# Side-chain changes in a minibinder against an LXG domain-containing protein

A surface that sets hydrophobic side chains beside a run of carboxylates asks a binder to bury one part and pair charges with the other. The site studied here was such a surface, formed mainly by helices of an LXG domain-containing protein from Pediococcus argentinicus; the sequence may represent a single domain. Every structure and binding outcome below was computed, and none was measured.

Target sequence: MRTNNIQKYANSITTVTDIVEKTGDQVDPFFQQLKEALKNNKVSELGTDKLSEIKDHFQIATDAYRKCEDIIQKAQAPVQLIGKHRQFQSAFKNYTSACQDMVDAVDPEKQTVNEQKFNQSEADQEQDMEKVTSALTRIMNMLL

Starting binder sequence: MSDDELENMTDEEKKELLRAAMDLLLEIIELKRKLRRIIKPLADKGDDDDDDIDDLEEELDRLRPRHRDLWRRLMRVFKRFFKRKQQ

The predicted pose of the binder on its target:
Amino acid sequence: MRTNNIQKYANSITTVTDIVEKTGDQVDPFFQQLKEALKNNKVSELGTDKLSEIKDHFQIATDAYRKCEDIIQKAQAPVQLIGKHRQFQSAFKNYTSACQDMVDAVDPEKQTVNEQKFNQSEADQEQDMEKVTSALTRIMNMLL
Amino acid sequence: MSDDELENMTDEEKKELLRAAMDLLLEIIELKRKLRRIIKPLADKGDDDDDDIDDLEEELDRLRPRHRDLWRRLMRVFKRFFKRKQQ
């Protein structure tokens, strides 16, 4: 196994973690704005334009995570990491799916949010990101 | 040898980053357990204006932002560890 293979794999993980960090920072103000409206029972007061903006930013974030899925799928994991890499890949796919559920919970035309779907998505994102970070921590340990 | 030219992270620095990642992950797991203890009763109760429910909701509002912050911190640790491998 060449040093180049491990370096290419690390490059892929660096790209993914950078996108995830920056995407989270970009989407968080919109997430917090919607959470506040839901908490105060004021979703309809946000209006169609603001809800459309929030939904669009949720979709932009989800699309960025789908690009990460492609990077992860194409990453050439060293042989000893293949099992943990597949766990990372599966968890990330589930995380992205949970993020899409949150996009789908927002209906700007009706000025509503499916609160059950929103809450389930939030819980699923938390569970799936724990699995993502657990898998990456194990990959770190195996690369020591 | 040429390994020093490509990468300068020592074995001790790598172990330190792993320890930081494991500590953050443990905090995330414990916080998730606390969140589940709060979310499950809120979902199951359903219909009463109960002071216990208000206390649970207030604690949930306090803990979830911390959970997301820990998550972001862990991403930065991963990025530092794997970024040195790019050289």

The 87-residue binder faced the site with two helices. Helix 1 lay along the target from E130 to L144, while helix 2 presented aromatic side chains around target M140 and basic ones toward the acidic residues. Each design made one change to the current lead, initially the starting binder, and was compared with it.

## 1. R76M

The predicted effect of R76M on affinity was strongly detrimental. In helix 2 of the binder, R76 had rested against target E21 and formed a salt bridge with it. Methionine kept a long side chain but removed the charge, which probably mattered beside a carboxylate. The variant could not be placed reliably on the target and was dropped.

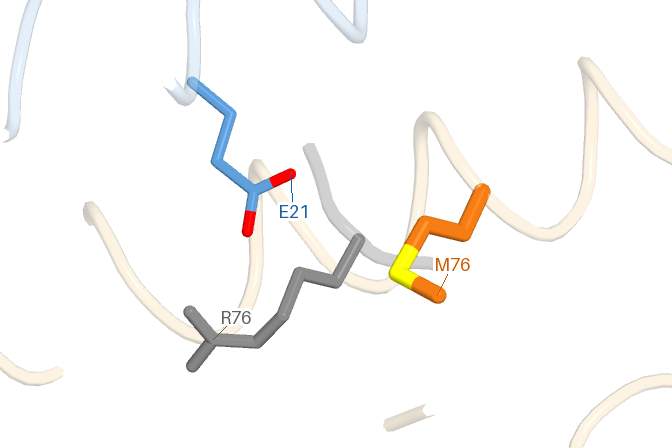
R76M overlaid on the earlier pose near target E21, with the old side chain gray, the new one orange and target residues blue. Here and below, any dashes link polar atoms that lie close in one sampled model; the text counts only contacts that most of the models share.

## 2. K83Y

With K83Y, predicted binding went down sharply. Binder K83, late in helix 2, had made only a backbone hydrogen bond to target T14, and the variant had no dependable pose. Tyrosine may have been too bulky here, but the contacts did not explain the loss.

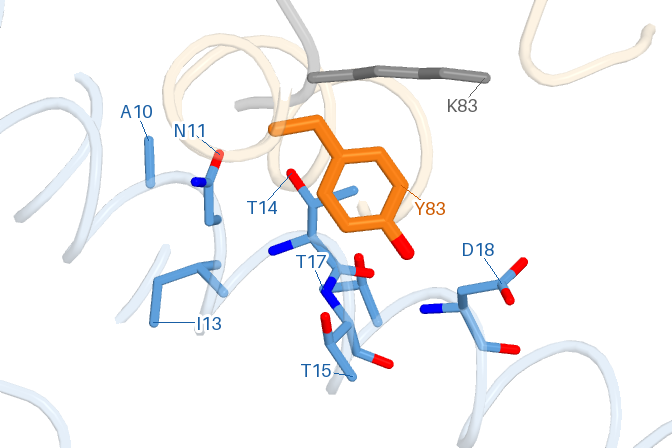
K83Y overlaid on the earlier pose, with nearby target residues including N11, T14 and D18.

## 3. F82L

The model indicated greatly impaired binding for F82L. Binder F82, in helix 2, had nestled among target A10, I13, I139, M140 and L143, with a backbone hydrogen bond to T14. Leucine is also hydrophobic, yet no reliable complex emerged. The pocket, which spans distant parts of the target chain, appeared to need the particular size and shape of a phenyl ring.

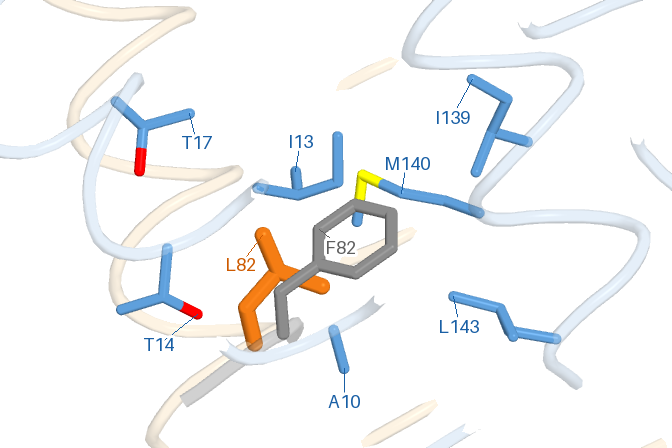
F82L among target residues including A10, I13, I139, M140 and L143.

## 4. R36E

R36E was expected to have essentially no effect on affinity. Neither arginine nor glutamate at this helix 1 position touched the target consistently, which probably explained why a charge reversal was tolerated. Binder K32 lost its packing against target E130 without evident cost. The change was not retained.

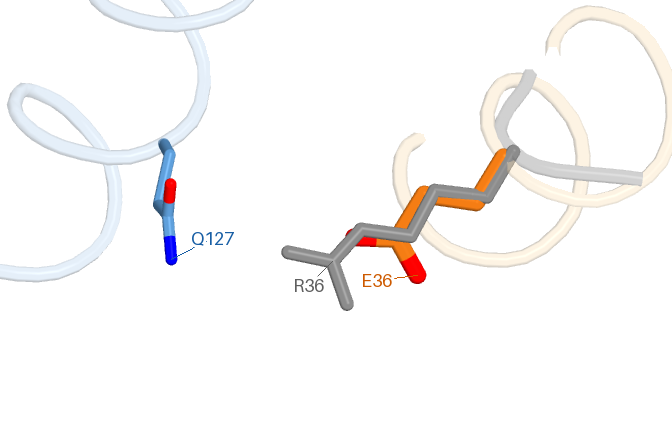
R36E with target Q127.

## 5. R68Q

Under R68Q, computed binding fell steeply. From helix 2, binder R68 had formed salt bridges with target D28 and E122 and leaned against F31. Glutamine can donate hydrogen bonds but is shorter and neutral, so it probably could not link these acidic residues in the same way. The variant's position on the target was uncertain.

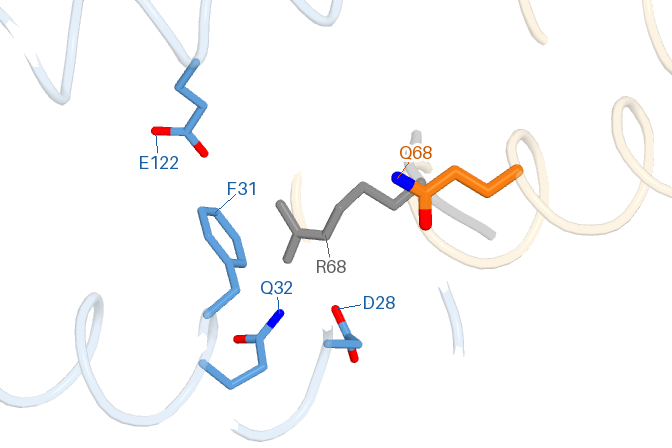
R68Q overlaid on the earlier pose, with target D28, F31, Q32 and E122.

## 6. L18V

Modelling of L18V pointed to severely impaired binding. Binder L18, in helix 1, had covered target M140, N141 and L144. Valine is shorter and branches next to the backbone, so it may have fallen short of this patch while also suiting the helix less well. No trustworthy pose was obtained.

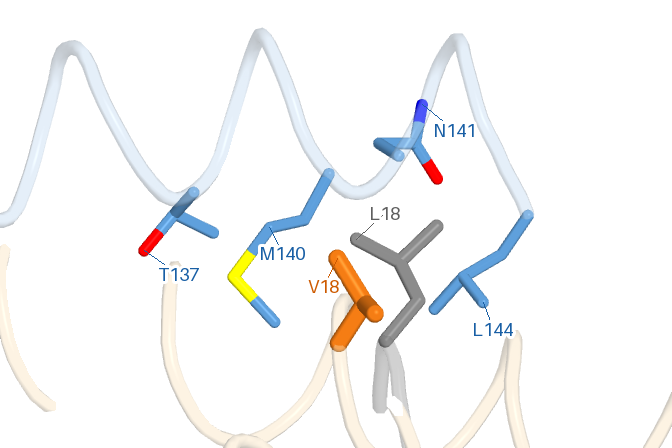
L18V with target T137, M140, N141 and L144.

## 7. R64K

The expected effect of R64K on affinity was highly detrimental. Binder R64, in helix 2, had lain against target E122 and E126 and formed salt bridges with both, despite the like charge of target K35 nearby. Lysine kept only that unfavorable proximity. The pose shifted, and the binder also lost the contacts of L25 with target S134, I29 with target E130 and R68 with target E122. Positive charge alone seemed insufficient; the broad guanidinium group was probably needed to span the glutamates.

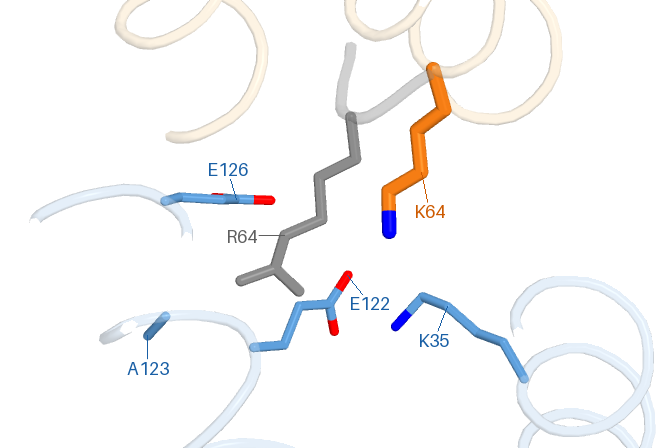
R64K with target K35, E122, A123 and E126.

## 8. F78Y

Predicted binding dropped substantially with F78Y. Binder F78, in helix 2, had sat among target T17, T133, L136, T137 and M140, whereas the variant gave no credible pose. Tyrosine adds only a hydroxyl, suggesting that this space had little room for extra bulk or could not satisfy a buried polar group.

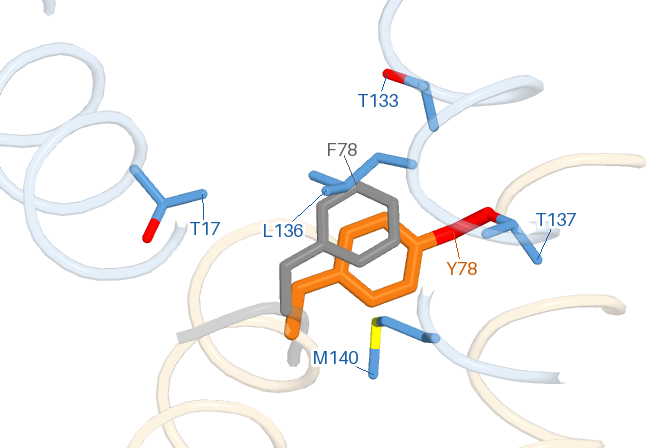
F78Y with target T17, T133, L136, T137 and M140.

## 9. K79H

For K79H, the model returned much poorer binding. In helix 2, binder K79 had lain against target D18 and formed salt bridges with D18 and E21. Histidine is shorter and mostly uncharged at neutral pH, so it was unlikely to sustain that pairing. The complex could not be modelled with confidence.

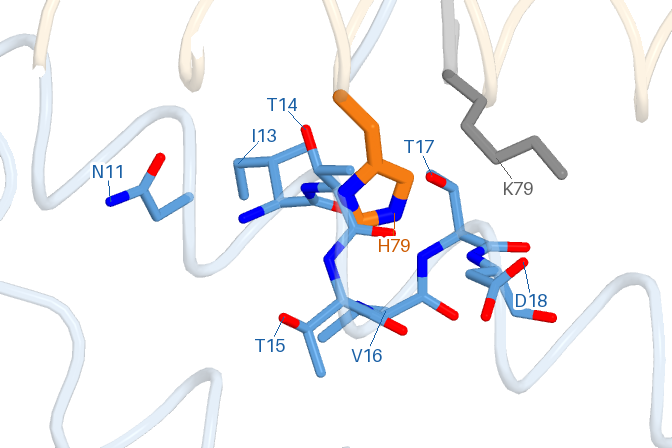
K79H overlaid on the earlier pose, with target residues including T14, T17 and D18.

## 10. K79Y

K79Y had a large detrimental effect on predicted affinity, and no pose was reliable. Tyrosine offered more reach than histidine and a hydroxyl, but no positive charge for target D18 and E21. Both substitutions were consistent with a need for a flexible cation at binder position 79.

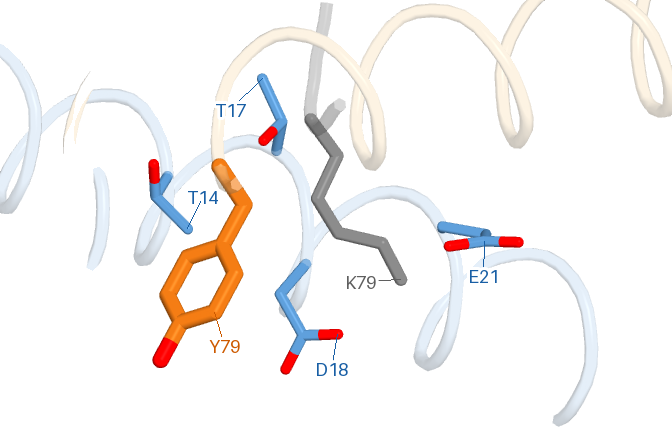
K79Y overlaid on the earlier pose, with target T14, T17, D18 and E21.

## 11. K85M

With K85M, predicted binding went up. Binder K85, near the end of helix 2, had only grazed target Q7, whereas methionine settled against target L143. Binder Q86 also gained packing with target A10 and a hydrogen bond to T14, although binder L25 lost touch with target T133. An uncharged, flexible side chain probably suited the edge of the hydrophobic patch and helped seat the helix end. This design became the current lead.

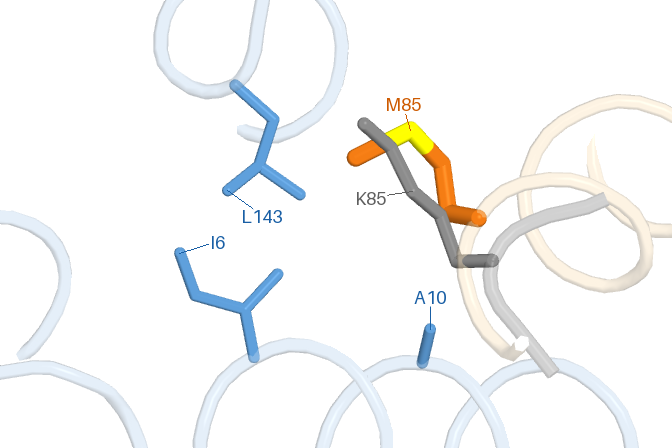
K85M with target I6, A10 and L143.

## 12. A21R

The model showed strongly impaired binding for A21R. Binder A21, in helix 1, had sat against target M140; arginine met L144 instead, and the pose moved. Binder L18 lost its hold on target M140, N141 and L144. The long, charged side chain apparently did not fit where a methyl group had allowed close approach.

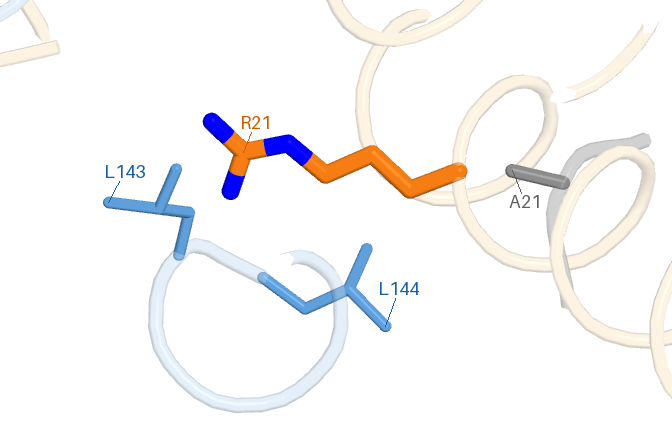
A21R with target L143 and L144, the old binder overlaid on the new pose.

## 13. F78W

The computed effect of F78W on affinity was severely detrimental. In the current lead, binder F78 touched target T133, L136, T137 and M140; tryptophan added T17 but gave up T137. Binder L25 exchanged target S134 for T133, while binder R64 and M75 lost packing with target E122 and T17, respectively. As with tyrosine, a side chain larger than phenylalanine seemed to fit poorly, here disturbing contacts well beyond its own.

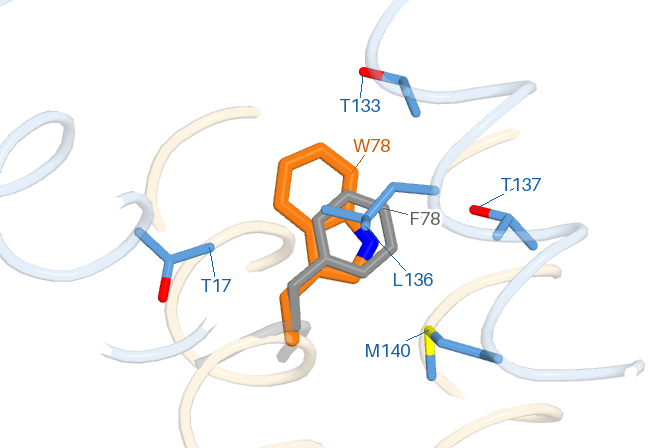
F78W with target T17, T133, L136, T137 and M140.

## 14. K32H

Modelled binding rose with K32H. Binder K32, in helix 1, had touched only target E130, forming a salt bridge. Histidine replaced this with a hydrogen bond and lay against target E126, Q127 and E130. Binder L25 regained target T133, binder I28 reached target E130, and binder W71 reached target V20. The compact polar ring probably allowed a closer fit that outweighed the lost ion pair. This design, carrying K85M and K32H, became the current lead.

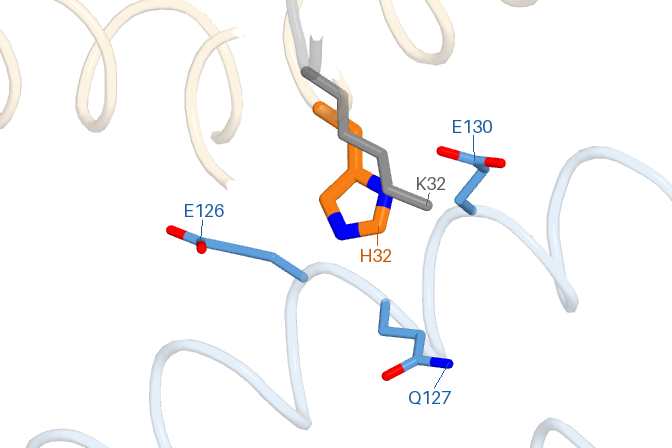
K32H with target E126, Q127 and E130.

## 15. L25N

The prediction for L25N was impaired binding. Binder L25, in helix 1, had covered target T133, S134 and T137. Asparagine hydrogen-bonded to both threonines but packed only against T133. Helix 2 gained contacts with target E21, D28 and K35, but binder I28, H32 and R64 lost packing with target E130, Q127 and E122, respectively. The new hydrogen bonds apparently did not repay the loss of leucine's nonpolar surface, even on this hydroxyl-bearing patch.

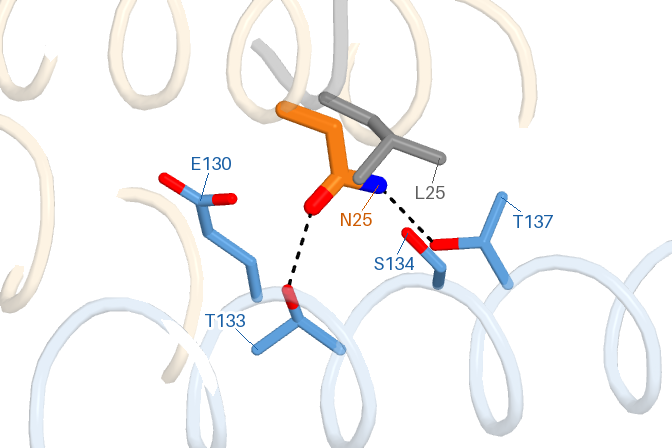
L25N with target E130, T133, S134 and T137.

## 16. D61E

No appreciable effect on affinity was expected from D61E. Binder D61, in helix 2, had formed a salt bridge with target K39, and the longer glutamate preserved it while adding some packing against that lysine. Either carboxylate seemed adequate for such a flexible partner. The current lead kept aspartate.

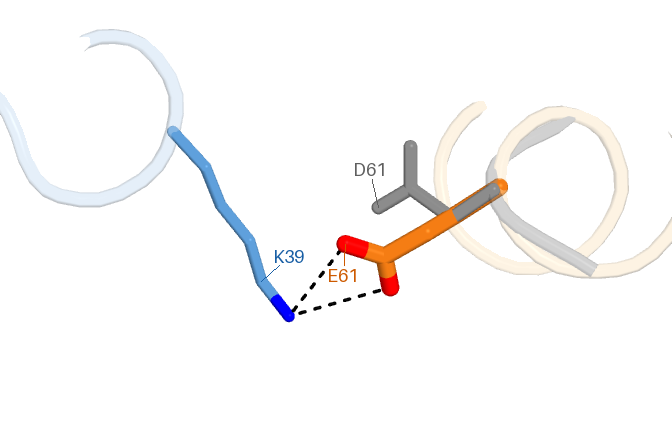
D61E with target K39.

## 17. I39N

Predicted binding declined with I39N. Binder I39, in helix 1, had merely brushed target A123 and E126, and asparagine made no persistent contact. Binder R68 gained contacts with target G24, D25 and D28, while binder L25, I28 and H32 lost target T137, E130 and Q127, respectively. The direct contacts explained little; asparagine may have unsettled helix 1.

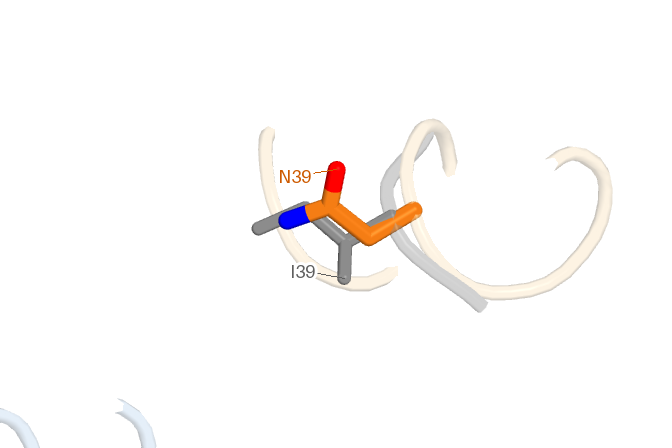
I39N with the old binder overlaid on the new pose and no target residue close enough to be drawn.

## 18. F82W

For F82W, the model gave greatly impaired binding. Tryptophan kept all the contacts of binder F82 and added packing with target Y9, T14 and L136, while binder W71 gained target T133. In helix 1, however, binder A21, L25 and I28 lost target M140, T137 and E130, respectively. The larger ring may have gained its contacts at that helix's expense. Together with F82L, this suggested a pocket closely matched to phenylalanine.

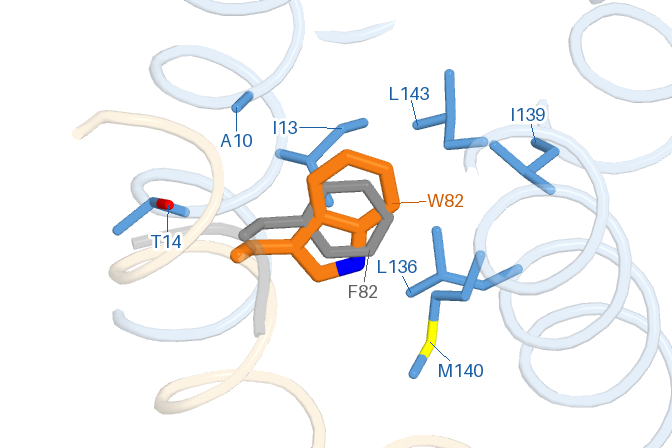
F82W among target residues including A10, I13, L136, I139, M140 and L143.

## The final design and the preferences of the site

The best design overall combined K85M and K32H. It was predicted to bind far better than the starting binder, with a confidently modelled interface.

Final binder sequence: MSDDELENMTDEEKKELLRAAMDLLLEIIELHRKLRRIIKPLADKGDDDDDDIDDLEEELDRLRPRHRDLWRRLMRVFKRFFKRMQQ

In this complex, binder M85 lay against target R2 rather than L143, so its benefit could not be assigned firmly to one hydrophobic contact. Binder R76 still touched target E21, though without a salt bridge.

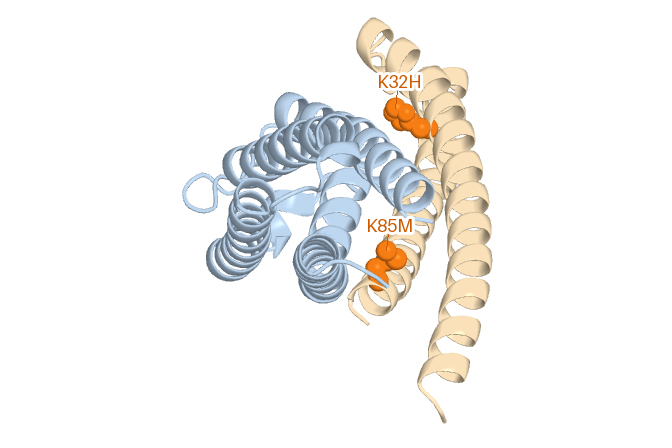
The final complex, with the target pale blue, the binder pale orange and the side chains that differ from the start shown as orange spheres.

The predictions favored a closely fitted hydrophobic core around target L136, I139, M140, L143 and L144. In the binder, this meant phenylalanine at 78 and 82, leucine at 18 and a small residue at 21, with leucine at 25 covering the target's adjacent threonines. Binder W71, M75 and F81 also contributed contacts but were not varied.

Along the acidic flank, the predictions favored binder K79 for target D18 and E21, R76 beside E21, R68 for E122, and R64 for E122 and E126. At the margins, they preferred histidine at binder position 32, methionine at 85, isoleucine at 39 and lysine at 83. Binder position 61 accepted either acidic residue, and position 36 accepted either charge.

The changes to avoid, according to these predictions, were resizing the core side chains, replacing binder L25 or I39 with asparagine, and neutralizing the cations of helix 2 that faced target carboxylates or swapping R64 for lysine. Added local contacts were a poor guide when they came with losses elsewhere along the binder's helices.